Q: What chemical problem does this site on the DNA polymerase beta domain protein region from Thermoprotei pose for an antibody?

A: It mixes exposed aromatic rings with acidic and basic side chains across helices, strands and loops. A binder must cover the greasy surfaces while accommodating the charges beside them. All structures and outcomes here are computed rather than measured, with each effect judged by comparing predicted interfaces.

Q: The target sequence is: MARLIREWRMWSRRVAEAAEKVLGECKVYVFGSVAEGRATGGSDVDILIVSKNTPSRARDRWELIARIEEEAGLPLFHPYQIHLVNNEEAKWYYKHIRKKIQINTSHQPQKA

The starting antibody Fv is: VH: QVQLQESGPGLVKPSQTLSLTCSFSGFSLSTGGREAGWIRQPSGKGLEWLAHIKSDDEKIYNPSLKSRLTISKDTSKNQVSLKITSVTAADTAVYFCAHRDNRRGSFDYWGQGTLVTVSS VL: DIQMTQSTSSLSASVGDRVTITCRASQSIIVYLNWYQQKPGKAVKLLIYYDDLLQSGVPSRFSGSGSGTDYTLTISSLQQEDFATYFCQQSEFPPYTFGQGTKLEIK

This is the structural model for those sequences.
Amino acid sequence: MARLIREWRMWSRRVAEAAEKVLGECKVYVFGSVAEGRATGGSDVDILIVSKNTPSRARDRWELIARIEEEAGLPLFHPYQIHLVNNEEAKWYYKHIRKKIQINTSHQPQKA
Amino acid sequence: QVQLQESGPGLVKPSQTLSLTCSFSGFSLSTGGREAGWIRQPSGKGLEWLAHIKSDDEKIYNPSLKSRLTISKDTSKNQVSLKITSVTAADTAVYFCAHRDNRRGSFDYWGQGTLVTVSS
Amino acid sequence: DIQMTQSTSSLSASVGDRVTITCRASQSIIVYLNWYQQKPGKAVKLLIYYDDLLQSGVPSRFSGSGSGTDYTLTISSLQQEDFATYFCQQSEFPPYTFGQGTKLEIK
């Protein structure tokens, strides 16, 4: 748990790359205590994933989040709390969160 | 096997501080992702969330009551406590403690509740 | 603050009926919408979390649905043990708020 939080920059990038693989183009942010510089070894790492391909059903989102966690290589028990939203829903998060850090990814087109 | 048990004073006089304790069994409050909170229900009324405490000791309060609430955790005793200062008759309610799963965003286990009456 | 409204305070039904309980949010909820069951003298029980996921140990006759501001809890075939008060609750952002409750009574 504590190591996963200390390495949040590396893990957040893995999550962002996994999200792009699973969902296509998306925006990924870290927010909450980590983004505000007050995280401790027991903190959660809050991640917001914004994608136009976010399904409407909550159950389908839950399943996609599980796929992203697996693809990122997160262990079964981990401190990352992932929120998967569409562009309209993201406006709510932008209004209510105090600080966010966008996680940049770099992807190459797959060559045939 | 998961059980929560509230302990409270039963009767509190106006202007005093109401103190509640919740004892957990079957869970360890030191486990990451495990949170605990307090919800109250005045007689014949709905449920009102008061506060919860995260695994890292971060405290989240209902803003309407924040100035009067203090939540704390003692992981060695597996207990969570709540204090409400300057009580009035409006604080008369059944008080529940509950475990919160941060990933599910839900209060998945509750105590049976303890009645607290504020009266002269 | 997000207010949760259960416009029906009491509902009568017979064993075997399909029952639907509704809940409306004052602002859109994304995914953190929960349903709870309360019976006198018993601990409150979580039924549904994350909008439509069933809590472990809850009978499959219970289901949740909805999106945005309008949510429902459905009991597909009412049983004797299901009469209780049902609360919706949002956990998207504090303050976490509950509906007023719908008491389900057996005819």

I'll number each chain sequentially and mark binder residues HC or LC, for heavy or light chain, leaving target residues unmarked. What does HC R103E/LC S28G do?

A: Predicted binding is far weaker than for the start. HC Arg103 in CDR-H3 forms a salt bridge with Glu69, while LC Ser28 in CDR-L1 only grazes Trp92. The variant cannot be placed reliably on the target. Repulsion between the new glutamate and Glu69 is plausible, but the substitutions are not separated.

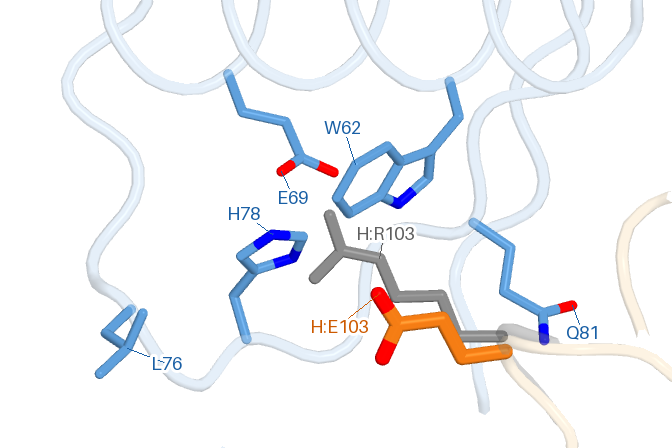
HC R103E is shown near Trp62, Glu69 and Gln81, with the old side chain gray, the new one orange and target residues blue. Only one of the repeated predictions is pictured each time, with dashes for its possible hydrogen bonds; the text goes by what most predictions agree on, which may be fewer bonds.

Q: What about LC V31F/D51T?

A: Predicted binding is far stronger, making this the best design so far. In CDR-L1, LC Phe31 keeps valine's contacts with Ala58 and Arg61 and adds Arg57. In CDR-L2, LC Thr51 lies against Ala58 as aspartate did, perhaps suiting that nonpolar neighbor better. The pose shifts, pairing HC Lys54 with Asp44 and bringing HC Arg104 onto Trp62. Neither substitution can take sole credit.

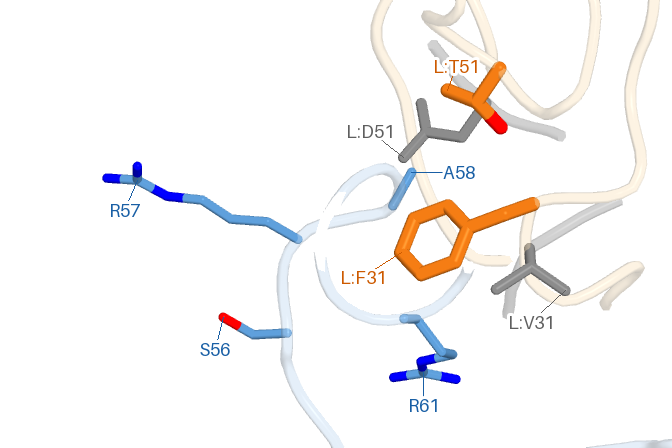
LC V31F/D51T is shown with Ser56, Arg57, Ala58 and Arg61.

Q: And LC F93G on that background?

A: It greatly weakens predicted binding. LC Phe93 in CDR-L3 rests against the target's Phe31 and His83, whereas glycine makes no lasting contact. Removing the ring probably leaves that surface uncovered.

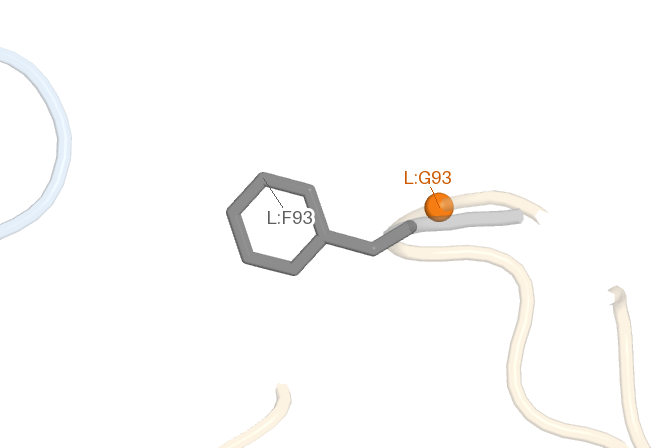
LC F93G is shown with the old binder laid onto the new pose.

Q: How does LC E92L/F93G fare?

A: Predicted binding is stronger, and both substitutions carry forward. LC Glu92 hydrogen-bonds to His83 and Tyr93. In the shifted pose, leucine instead lies against Trp92, which LC Gly93 just brushes. Since glycine alone is harmful, leucine makes the difference here, probably by giving CDR-L3 a different hydrophobic foothold.

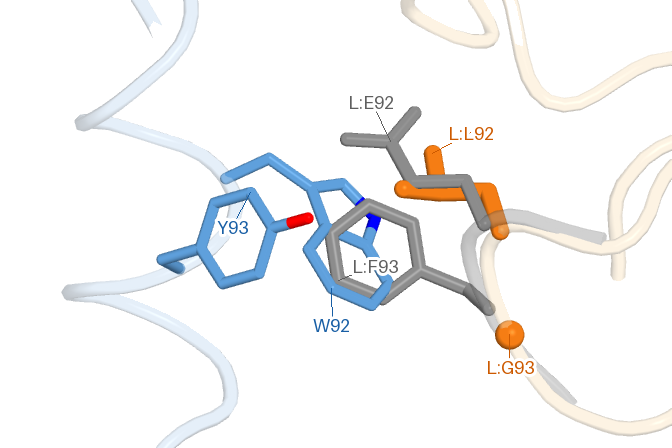
LC E92L/F93G appears beside Trp92 and Tyr93, with the old binder laid onto the new pose.

Q: What happens with LC F31D/L53E?

A: Binding is predicted to be far weaker, and no dependable pose emerges. Beforehand, LC Phe31 covers Ser56, Arg57, Ala58 and Arg61, while LC Leu53 in CDR-L2 meets Arg59 and Trp62. Acids might seem suited to these arginines, but together they may sacrifice too much nonpolar packing.

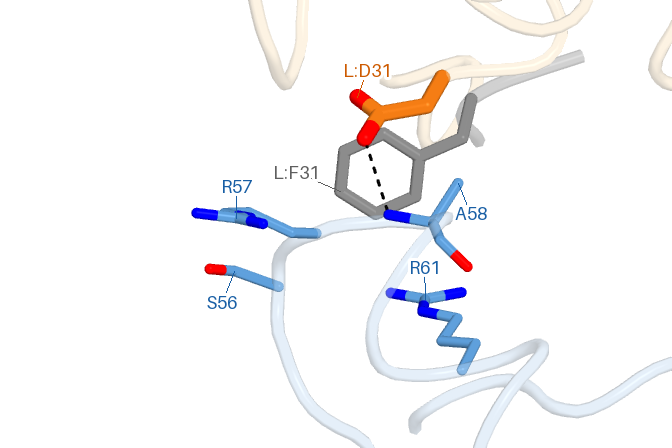
LC F31D is shown with Ser56, Arg57, Ala58 and Arg61.

Q: And HC R103Y/LC I30L?

A: Predicted binding falls sharply. HC Tyr103 touches Trp62 and replaces the Glu69 salt bridge with a hydrogen bond, but the backbone bond to Gln81 goes. LC Leu30 in CDR-L1 keeps Glu89 and adds Tyr93. Elsewhere, HC Glu58 loses its salt bridge with Arg38. Either substitution could be responsible.

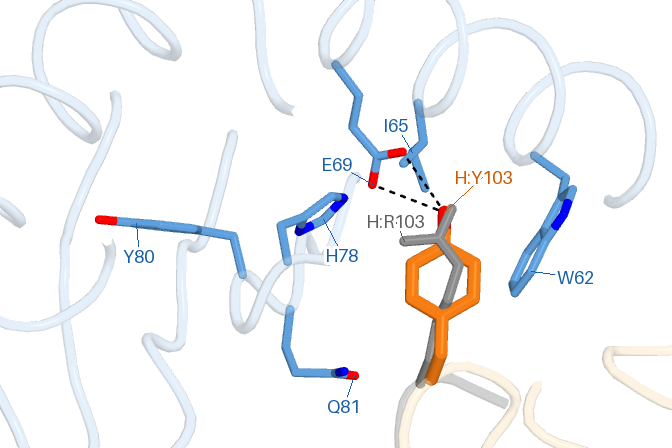
HC R103Y is shown near Trp62, Glu69 and Gln81.

Q: What does LC Y50F change?

A: Predicted binding is about the same, so tyrosine stays. Either ring at this CDR-L2 position sits against Ala58 and Trp62, and phenylalanine also reaches Arg61. The hydroxyl seems to contribute little.

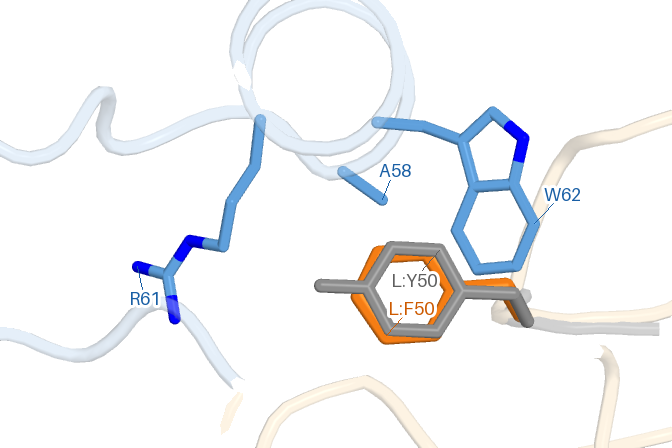
LC Y50F appears with Ala58, Arg61 and Trp62.

Q: How about HC R104V/LC I30L?

A: This pair gives much weaker predicted binding. HC Val104 in CDR-H3 still meets Trp62, LC Leu30 still meets Glu89, and HC Arg103 gains contact with Trp62, so the contacts don't explain the drop. Both variants containing LC I30L fare poorly, hinting that isoleucine's shape matters, though neither isolates it.

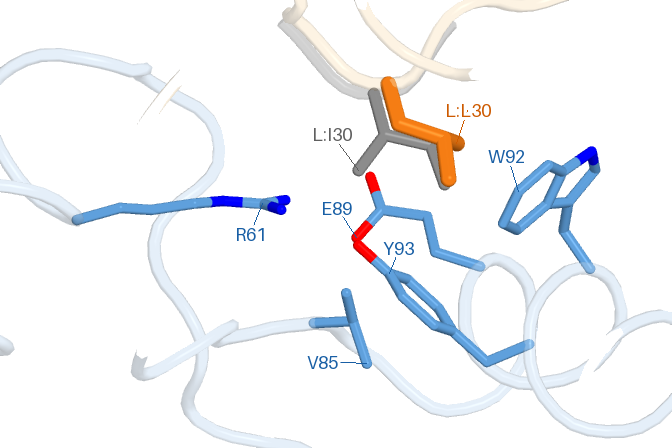
LC I30L is shown near Val85, Glu89, Trp92 and Tyr93.

Q: What about LC L53W?

A: Predicted binding is weaker. Tryptophan keeps leucine's contacts with Arg59 and Trp62 and reaches Glu63, but neighboring LC Asp52 loses its packing against Arg59. The bulkier ring may disturb the fit of CDR-L2.

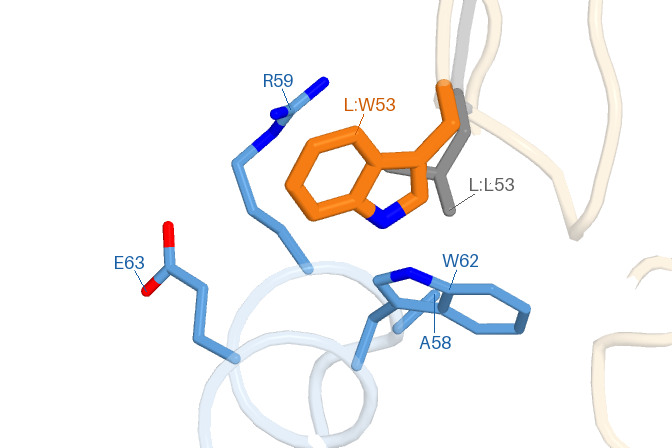
LC L53W is shown with Ala58, Arg59, Trp62 and Glu63.

Q: And HC N102R/LC F31D?

A: Predicted binding hardly moves, and neither substitution is kept. In CDR-H3, HC Arg102 replaces asparagine's hydrogen bond to Asp44 with a salt bridge and bonds to the His78 backbone. LC Asp31 gives up Ser56 and Arg57 but keeps Ala58 and pairs with Arg61. Gains and losses may cancel; in this company, at least, the aspartate is tolerated.

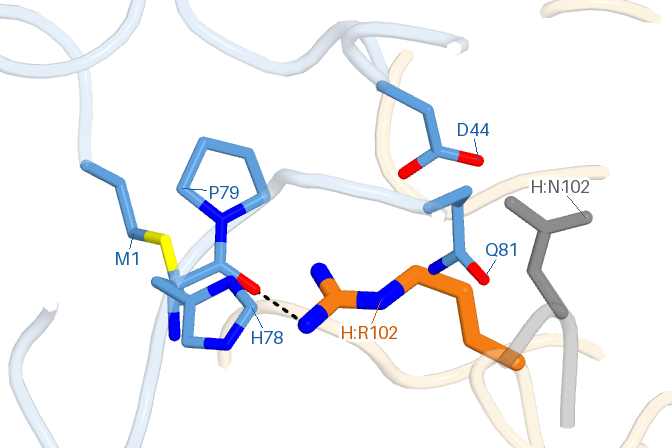
HC N102R appears near Asp44, His78 and Gln81.

Q: What does LC F31V, restoring the starting residue, do?

A: It strengthens predicted binding and becomes the best design so far. Valine gives up Ser56 and Arg57 while keeping Ala58 and Arg61. Meanwhile, HC Arg103 gains Trp62, LC Ile30 gains Val85, and LC Tyr50 gains Arg61, so the smaller side chain may let others settle closer. This hints that LC D51T drove the earlier paired gain, although the background has changed.

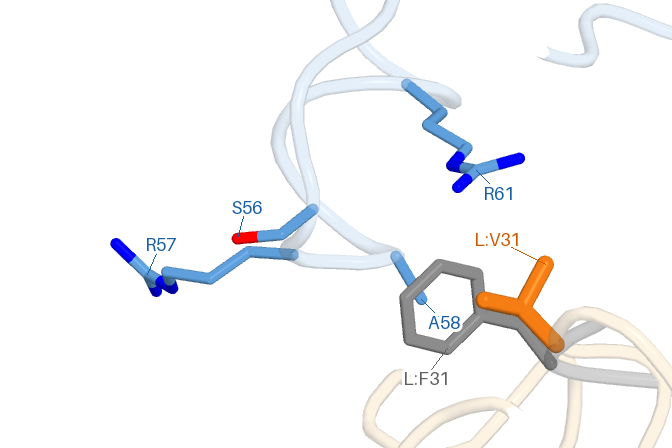
LC F31V is shown with Ser56, Arg57, Ala58 and Arg61.

Q: How does HC E58Y/LC I30W compare?

A: Its predicted binding is far weaker. In CDR-H2, HC Tyr58 touches Arg38 but cannot replace glutamate's salt bridge. LC Trp30 keeps Glu89 but trades Val85 and Tyr93 for Glu88 and Trp92. LC Tyr32 also loses its hydrogen bond to His83, and LC Thr51 leaves Ala58. Lost charge pairing and added bulk could both contribute.

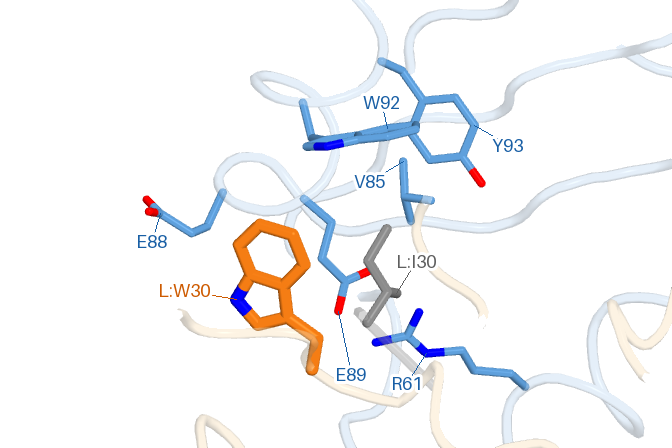
LC I30W is shown near Val85, Glu88, Glu89, Trp92 and Tyr93.

Q: What about HC R103Q?

A: Predicted binding is essentially unchanged, so arginine stays. Glutamine gives up Trp62, the Glu69 salt bridge and the backbone bond to Gln81. Instead it hydrogen-bonds to the Tyr80 backbone, while HC Asn102 bonds to Gln81. Other polar contacts can apparently stand in for this salt bridge.

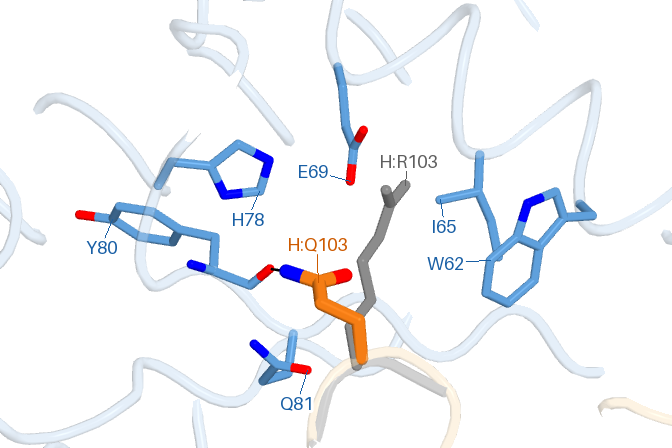
HC R103Q appears near Trp62, Glu69, Tyr80 and Gln81.

Q: And LC V31Y/Y50V?

A: The prediction is much weaker binding. LC Tyr31 meets Ala58 and Arg61 as valine does, but LC Val50 loses both and retains only Trp62. LC Tyr49 also parts from Trp62, and LC Thr51 from Ala58. Losing the LC Tyr50 ring may undermine this patch, though the bulk of LC Tyr31 could contribute.

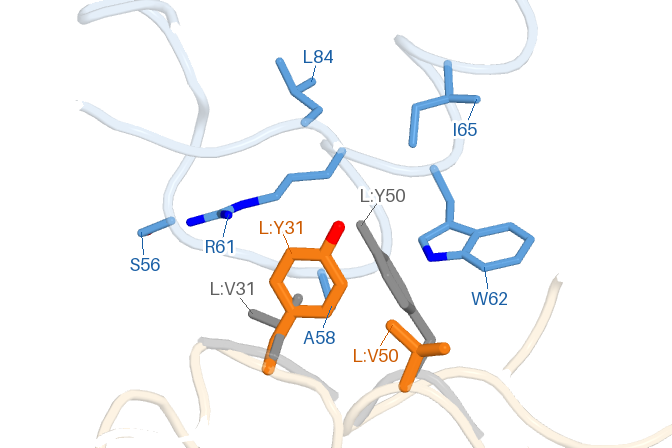
LC V31Y/Y50V is shown near Ala58, Arg61 and Trp62.

Q: What does HC G33F do?

A: It leaves predicted binding about level and is not kept. Glycine in CDR-H1 only skims Asp44, whereas phenylalanine reaches Met1, His78 and Pro79. The contacts don't explain why this extra packing brings no benefit.

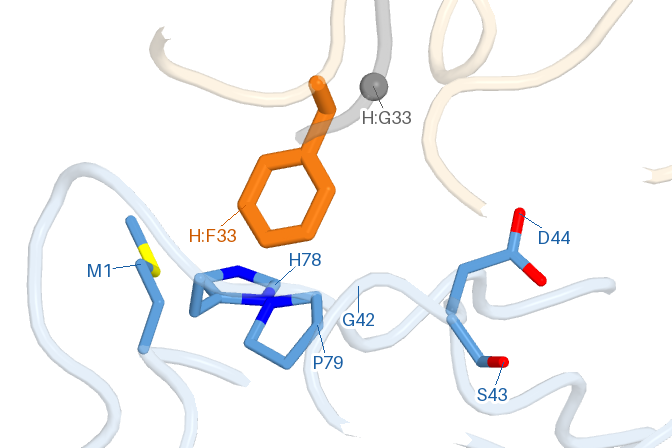
HC G33F is shown near Met1, Asp44, His78 and Pro79.

Q: Which design is best overall?

A: The one carrying LC D51T/E92L/F93G, with LC Val31 restored and the heavy chain unchanged. Its predicted binding is far stronger than the start's, and its interface is modelled with confidence.

Its sequence is: VH: QVQLQESGPGLVKPSQTLSLTCSFSGFSLSTGGREAGWIRQPSGKGLEWLAHIKSDDEKIYNPSLKSRLTISKDTSKNQVSLKITSVTAADTAVYFCAHRDNRRGSFDYWGQGTLVTVSS VL: DIQMTQSTSSLSASVGDRVTITCRASQSIIVYLNWYQQKPGKAVKLLIYYTDLLQSGVPSRFSGSGSGTDYTLTISSLQQEDFATYFCQQSLGPPYTFGQGTKLEIK

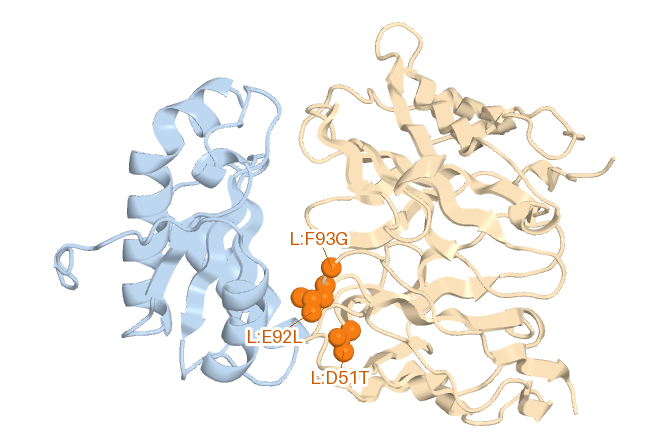
The whole final complex shows the target in pale blue, the binder in pale orange and the side chains that differ from the start as orange spheres.

Q: What does this target want from a binder?

A: The predictions favor snug, largely uncharged packing on the helix bearing Ala58, Arg61 and Trp62. That means compact LC Val31 and LC Thr51, an aromatic ring at LC position 50, and leucine at LC position 53, with LC Asp52 pairing with Arg59. Around Val85, Trp92 and Tyr93, they favor aliphatic LC Ile30 and LC Leu92, the latter alongside LC Gly93, while LC Tyr32 supplies hydrogen bonds.

On the heavy chain, they favor mostly polar partners: HC Glu58 for Arg38, HC Ser55 and HC Asp56 for Gly42 and Ser43, HC Asn102 for Asp44, and arginine or glutamine at HC position 103. HC Arg104 helps cover Trp62.

They disfavor large rings at LC positions 31 and 53, and LC F93G without LC E92L. Less certainly, because the evidence comes from paired substitutions, they argue against replacing LC Ile30, removing the ring at LC position 50, or putting an acid at HC position 103 or LC position 53.